# Fitting a minibinder to a Rhizobium STAS/SEC14 domain

The site on this STAS/SEC14 domain-containing protein from Rhizobium posed a problem of mixed chemistry. Aromatic and aliphatic side chains lay beside arginines, glutamines and a glycine-containing loop with accessible backbone groups. A binder had to cover the greasy surface while giving partners to the polar groups it displaced from water. All structures and outcomes here were computed, and none came from a binding experiment.

Target sequence, possibly one domain of the full protein: MIRHDLSQWPLVLSAARGSISPEEQLAFLSDWTSWLDRGEPFSTLRVLTDLGATKHPEGGATEARTWFQSNGGRIKRLVIGMATVVPIAAVKEMSWMNAERLYDVPAQIFDEVNEATMWLASVSAARGKPVHMGHVLRSLTDLCRPS

Starting design, an 82-residue minibinder: MVEVEKDGDIYILRLYDDDGNLLLEVVVNAKDDKDAKDFIDEVLEMAESGEVSPEDIIQYIKDYYAGILYAGYSPYIHYRRQ

Modelled complex:
Amino acid sequence: MIRHDLSQWPLVLSAARGSISPEEQLAFLSDWTSWLDRGEPFSTLRVLTDLGATKHPEGGATEARTWFQSNGGRIKRLVIGMATVVPIAAVKEMSWMNAERLYDVPAQIFDEVNEATMWLASVSAARGKPVHMGHVLRSLTDLCRPS
Amino acid sequence: MVEVEKDGDIYILRLYDDDGNLLLEVVVNAKDDKDAKDFIDEVLEMAESGEVSPEDIIQYIKDYYAGILYAGYSPYIHYRRQ
Repeated sequence: MIRHDLSQWPLVLSAARGSISPEEQLAFLSDWTSWLDRGEPFSTLRVLTDLGATKHPEGGATEARTWFQSNGGRIKRLVIGMATVVPIAAVKEMSWMNAERLYDVPAQIFDEVNEATMWLASVSAARGKPVHMGHVLRSLTDLCRPS
Repeated sequence: MVEVEKDGDIYILRLYDDDGNLLLEVVVNAKDDKDAKDFIDEVLEMAESGEVSPEDIIQYIKDYYAGILYAGYSPYIHYRRQ
């Protein structure tokens, strides 16, 4: 299950829980495309609540590549920064250092929400887009709450 | 040219230019991952065809990796050298 909160635009907050179906991935990539379609610089913070959320569905990696081929130029122009919070067991494998070499977008992996939020706030403030830490942390608490 | 070294479910792909210089080396973990196996097969097919430049193969690999990371998944591929 993947949920978003756009109430803090130009900061997009997301939470993913459990195994991601192909249909959920398609909806997520469609949502990403809609954010890019706004044409304004934005940042994103994503929380993967468990290891199941870190695994692509069958065919999902191929679909993600195709999506990136269509959208990579806009991503490079519009994405201010991307923070991803993962379970500590996944931190080493999900290092973003190689991702930054691919397209110059500030991107980093964290195992803790407060560190991720502070880092992204610093990146966003450098671009003149301040982040309301209390509002963000409240929204993430709601997004990460089990249904 | 693309060379493949296999150790169990781990594949090392090495891409070279016409002068024999290493352009890119990637490690792919294909354990229990059909997409990773299909990815490796596609890279090898492009290389064997002679119809795809090394630069275009490298771009395909980069797009695959970037897509995985932007979709929010743990990468099963990472660079060792570039």

The binder met the target mainly through its second helix and the loop after it, with a smaller patch at the start of its first helix. Each mutant carried one substitution and was compared with the best design so far.

## The second helix near target R65

D63→R was predicted to be very harmful. Binder D63 had rested against target F68 and Q69 and hydrogen-bonded to Q69, whereas the mutant could not be placed on the target with confidence. With target R65 nearby, repulsion between positive charges was a plausible cause.

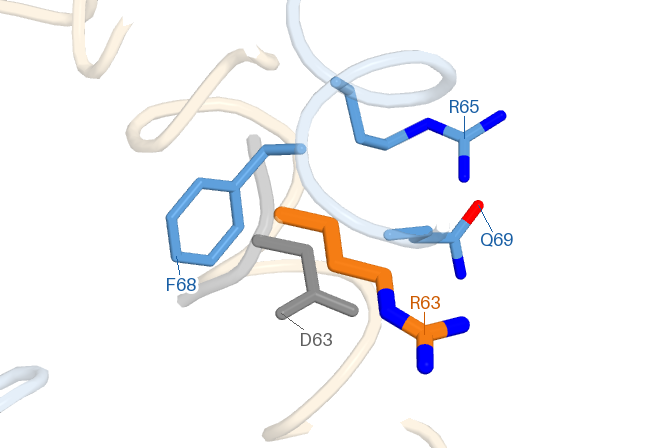
D63→R laid onto the earlier design's pose near target R65, F68 and Q69, with the old side chain gray, the new one orange and target residues blue. The close-ups each come from a single predicted structure, whose polar contacts are dashed; the text goes by what most predictions agree on, which may be fewer bonds.

G67→S also made the modelled interaction much weaker. The binder's glycine had only grazed target A64, R65 and F68, and serine pressed against them. Binder E42 gained a salt bridge to target R65 and binder L69 reached target M82, while binder D63 lost its packing on Q69. These added contacts did not explain the loss, though the helix may have needed to lie closer to the target than a side chain allowed.

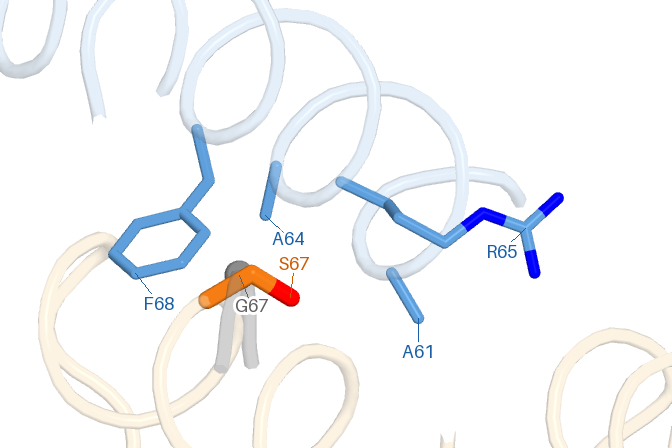
G67→S beside target A61, A64, R65 and F68.

## The loop facing target H56

D33→S was predicted to impair binding severely. This aspartate, in the binder loop before the first helix, had hydrogen-bonded to target H56. No reliable binding arrangement emerged with serine, whose shorter, neutral side chain was probably a poor replacement for a carboxylate next to histidine.

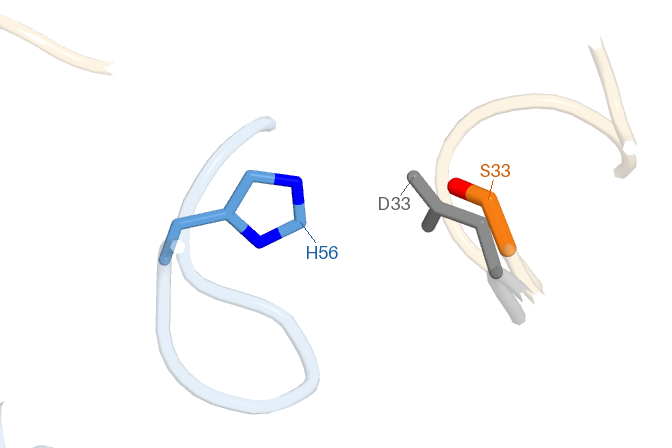
D33→S next to target H56.

## The hydrophobic centre and its edges

With A71→S, the modelled interaction became far weaker. Alanine, at the end of the binder's second helix, had lain in loose contact with target F28, L29, R46 and A64; serine kept these and also brushed Q25. Binder Y70 gained a backbone hydrogen bond to target W32, but binder Y73 lost its hydrogen bond to Q25 and its packing on T54. A hydroxyl may have been costly in these largely nonpolar surroundings, and it appeared to disturb the neighbouring tyrosine.

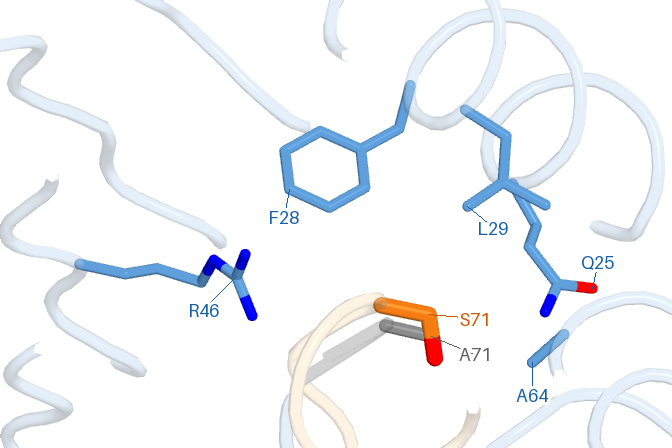
A71→S among target Q25, F28, L29, R46 and A64.

L69→F was predicted to be strongly harmful. The binder's leucine had packed from the second helix against target A99, and the mutant's position on the target was uncertain. Since both residues were hydrophobic, shape was the likelier problem, with a broad, rigid ring failing to fit where a branched chain had.

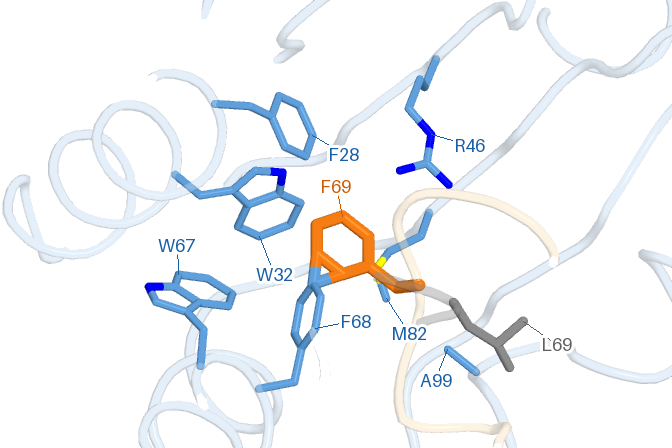
L69→F with target F28, W32, R46, W67, F68, M82 and A99.

Replacing the proline in the binder loop after that helix, P75→I, greatly weakened the modelled interaction. Proline had leaned on target M94, while the isoleucine mutant yielded no trustworthy complex. Isoleucine could in principle also pack against methionine, so proline's restraint on the loop backbone may have been what mattered.

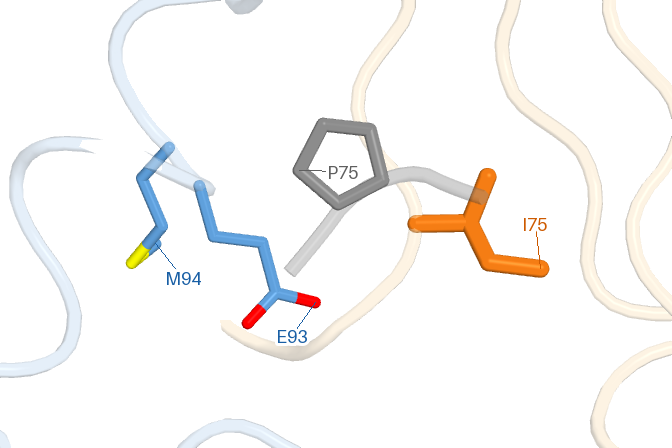
P75→I near target E93 and M94.

## The flank along target L102

Y79→N was predicted to impair binding by a wide margin. Farther along the same binder loop, the tyrosine had covered target L102. The mutant had no dependable placement from which to read contacts, but a small polar amide would be expected to shield a leucine less well than an aromatic ring.

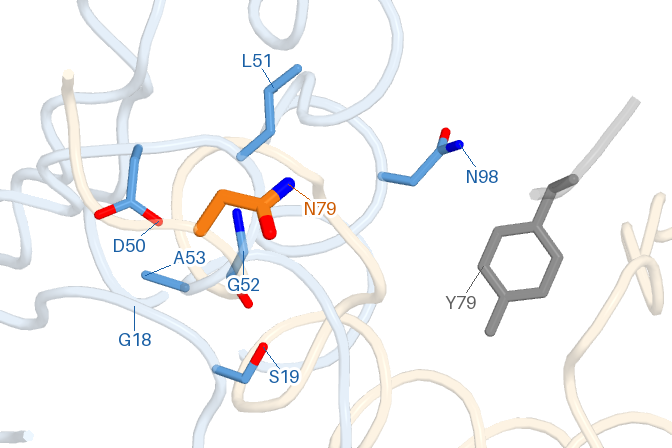
Y79→N laid onto the earlier design's pose, with target G18, S19, D50, L51, G52, A53 and N98.

The modelled interaction likewise fell sharply with Y65→G. This tyrosine had reached target L102 from the binder's second helix, and without it the binding mode was unresolved. Glycine removed the packing surface and also tends to loosen helices; either effect could have contributed.

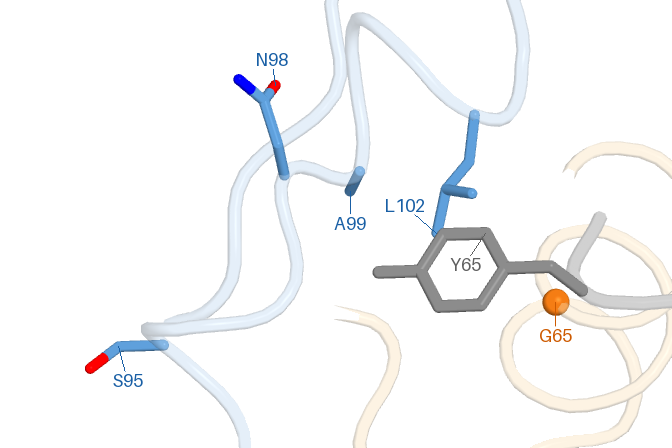
Y65→G near target S95, N98, A99 and L102.

## The pocket at target W32 and the adjoining loop

Y70→L was predicted to improve binding. In the binder's second helix, tyrosine had packed against target W32, F68, I75, M82 and Y103. Leucine kept W32, M82 and Y103, gave up F68 and I75, and reached W67, while its backbone hydrogen-bonded to R46 and Y103. Binder A66 also gained a backbone hydrogen bond to target Y103, binder D35 bonded to the backbone of T62, and binder L69 reached M94. Packing was lost between binder D63 and target Q69, and between binder S74 and target T54 and M94.

Leucine probably let the helix settle better while still supplying enough hydrophobic bulk for the pocket. This mutant became the best design so far.

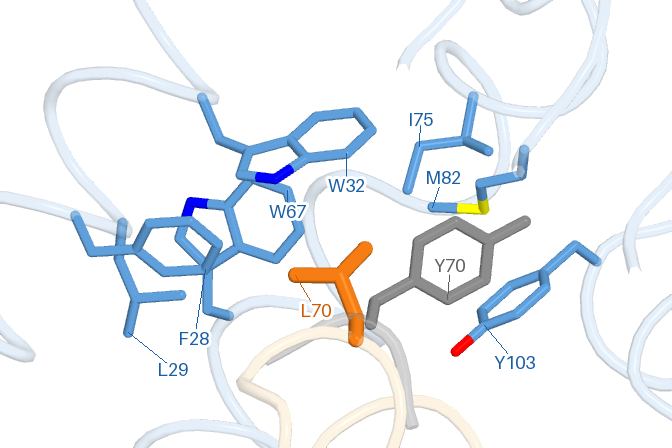
Y70→L among target F28, L29, W32, W67, I75, M82 and Y103.

On that background, G72→Y made the modelled interaction weaker. The glycine just beyond the binder's second helix had skimmed target R46, L48, A53, T54 and M94. Tyrosine extended to pack on target I2, A16, F28, R46 and L48. Binder S74 regained M94, and binder P75 lost contact with E93. The extra packing evidently did not pay for itself, perhaps because the ring crowded the site or the turn needed glycine's backbone freedom.

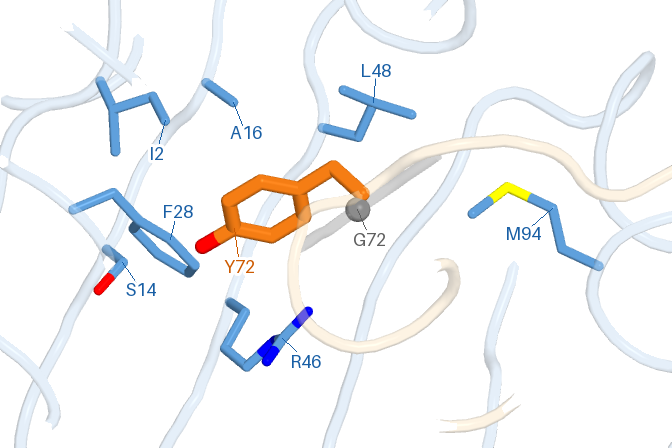
G72→Y with target I2, S14, A16, F28, R46, L48 and M94.

I77→L was predicted to be helpful. At this binder loop position, isoleucine had been just within reach of target W96, and leucine made similarly faint contact with E93. Binder D63 recovered its packing on target Q69, while binder H78 lost W96 and binder Y79 lost M97. The contacts offered no clear explanation, although moving the side chain's branch away from the backbone might have eased the loop's conformation. The substitution was carried forward with Y70→L.

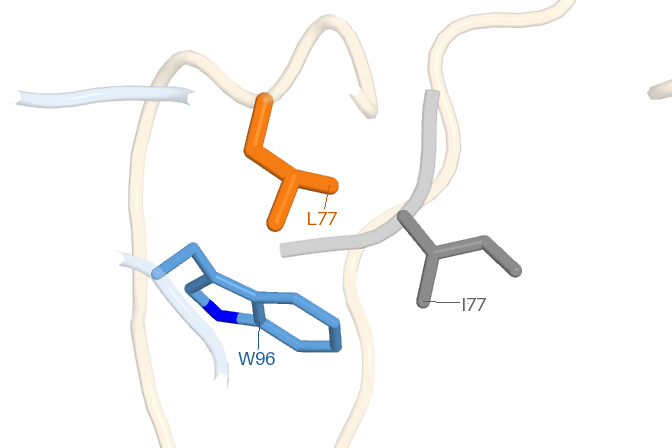
I77→L near target W96, with the old binder laid onto the new pose.

## The rim beside target Q69 and R101

D63→E was predicted to be harmless, with no clear benefit. Like aspartate, the binder's glutamate packed on target F68 and Q69, and its extra length added packing and a salt bridge with R65. Such a bridge may gain little once the costs of shedding water and ordering a longer chain are paid. Set beside the arginine mutant, this suggested that charge mattered more here than exact length. Aspartate was retained.

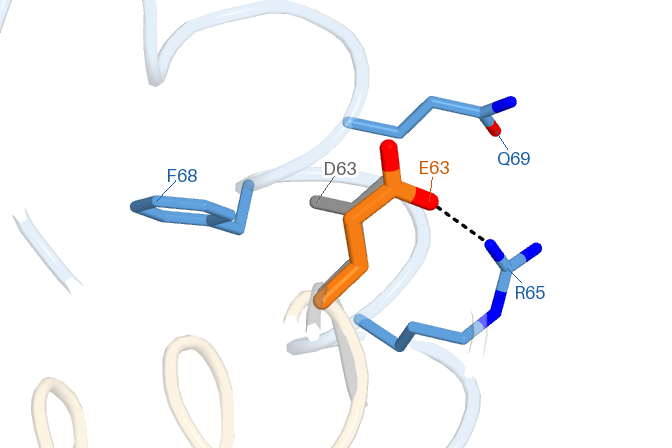
D63→E beside target R65, F68 and Q69.

K62→I left the modelled interaction essentially unchanged. In the best design so far, this lysine on the binder's second helix only brushed target R101 and L102, and isoleucine only brushed L102. The position seemed too peripheral for the change from charged to hydrophobic to count, and lysine stayed.

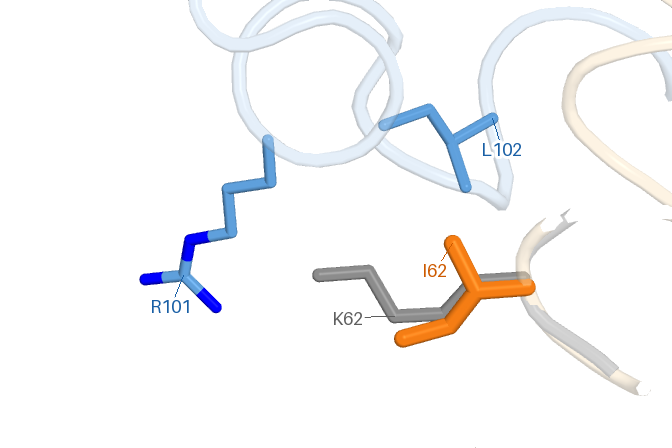
K62→I near target R101 and L102.

## The first helix against the target backbone

D35→Q was predicted to impair binding heavily. At the start of the binder's first helix, aspartate had packed on target H56, G59 and A61, hydrogen-bonding to the backbone of G59, G60, A61 and T62 and to the T62 side chain. Glutamine kept the backbone bonds to A61 and T62 but lost the rest of that network. It bonded to H56 instead, as binder D33 lost its own bond there and binder Y73 lost contact with target I20. A compact carboxylate probably suited the backbone NH groups at the start of this target helix better than a longer, neutral amide.

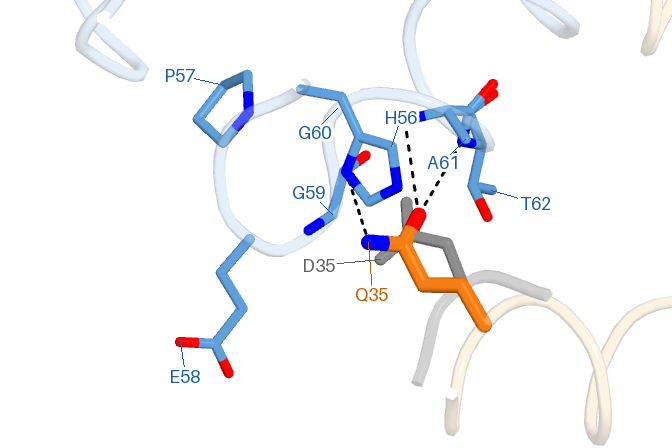
D35→Q against target H56, P57, E58, G59, G60, A61 and T62.

## Contacts with target Y103 and Q25

L70→A was predicted to be highly harmful. The binder's alanine preserved the backbone hydrogen bonds to target R46 and Y103 and still touched Y103, but it could not reach W32 or W67 as leucine had. Binder Y65 also lost its packing on target L102. The pocket thus appeared to favor an intermediate size, with alanine leaving it underfilled and tyrosine fitting less comfortably than leucine.

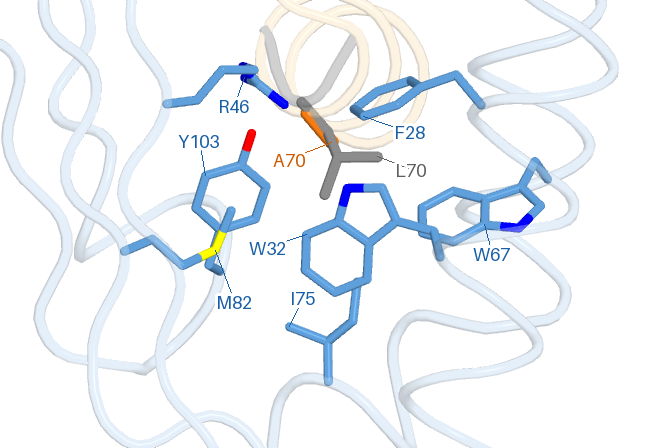
L70→A among target F28, W32, R46, W67, I75, M82 and Y103.

With Y73→F, the modelled interaction was weaker. The ring in this binder loop still packed against target I20, Q25, T54, K55, H56 and P57, but the hydrogen bond to Q25 vanished with the hydroxyl. Binder L69 gained a backbone hydrogen bond to target R46 as binder A71 lost one, and binder D35 lost its bond to the T62 side chain. The hydroxyl therefore seemed to add an anchor that ring packing alone could not supply.

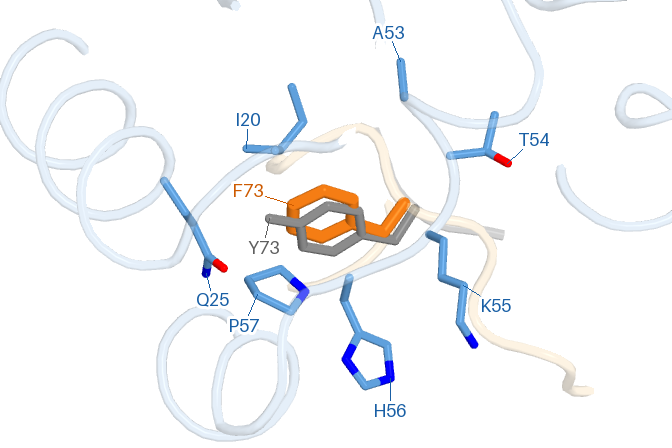
Y73→F with target I20, Q25, A53, T54, K55, H56 and P57.

## What the target favored

The best design overall combined Y70→L and I77→L. It was predicted to bind far better than the starting design, with a confidently modelled interface.

Final design: MVEVEKDGDIYILRLYDDDGNLLLEVVVNAKDDKDAKDFIDEVLEMAESGEVSPEDIIQYIKDYYAGILLAGYSPYLHYRRQ

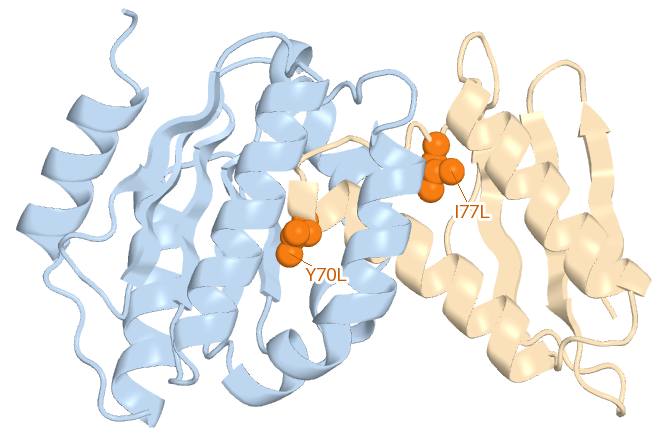
The whole final complex, with the target pale blue, the binder pale orange and the side chains that differ from the start as orange spheres.

The predictions favored a closely fitted hydrophobic centre, with leucine at binder position 70 against target W32, W67 and Y103, and binder L69 against M94, A99, Y103 and I109. Binder Y65 covered target M97 and L102. Around these, the binder did best with small residues at G67, A71 and G72, and with P75, L77 and Y79 in the loop, although L77 and Y79 made no substantial target contact in the final model.

At the polar edge, the predictions favored binder D35 against the target backbone from G59 to T62, binder D33 beside target H56, and the hydroxyl of binder Y73 toward target Q25. Position 63 accepted either acidic residue, and position 62 either lysine or isoleucine. The changes to avoid were a positive charge near target R65, neutral replacements for D33 or D35, serine at 67 or 71, aromatic rings at 69 or 72, and stripping the large side chains from 65, 70 or 79. Added contacts alone were a poor guide to predicted binding, which seemed to depend more on matching size and polarity to each part of the site.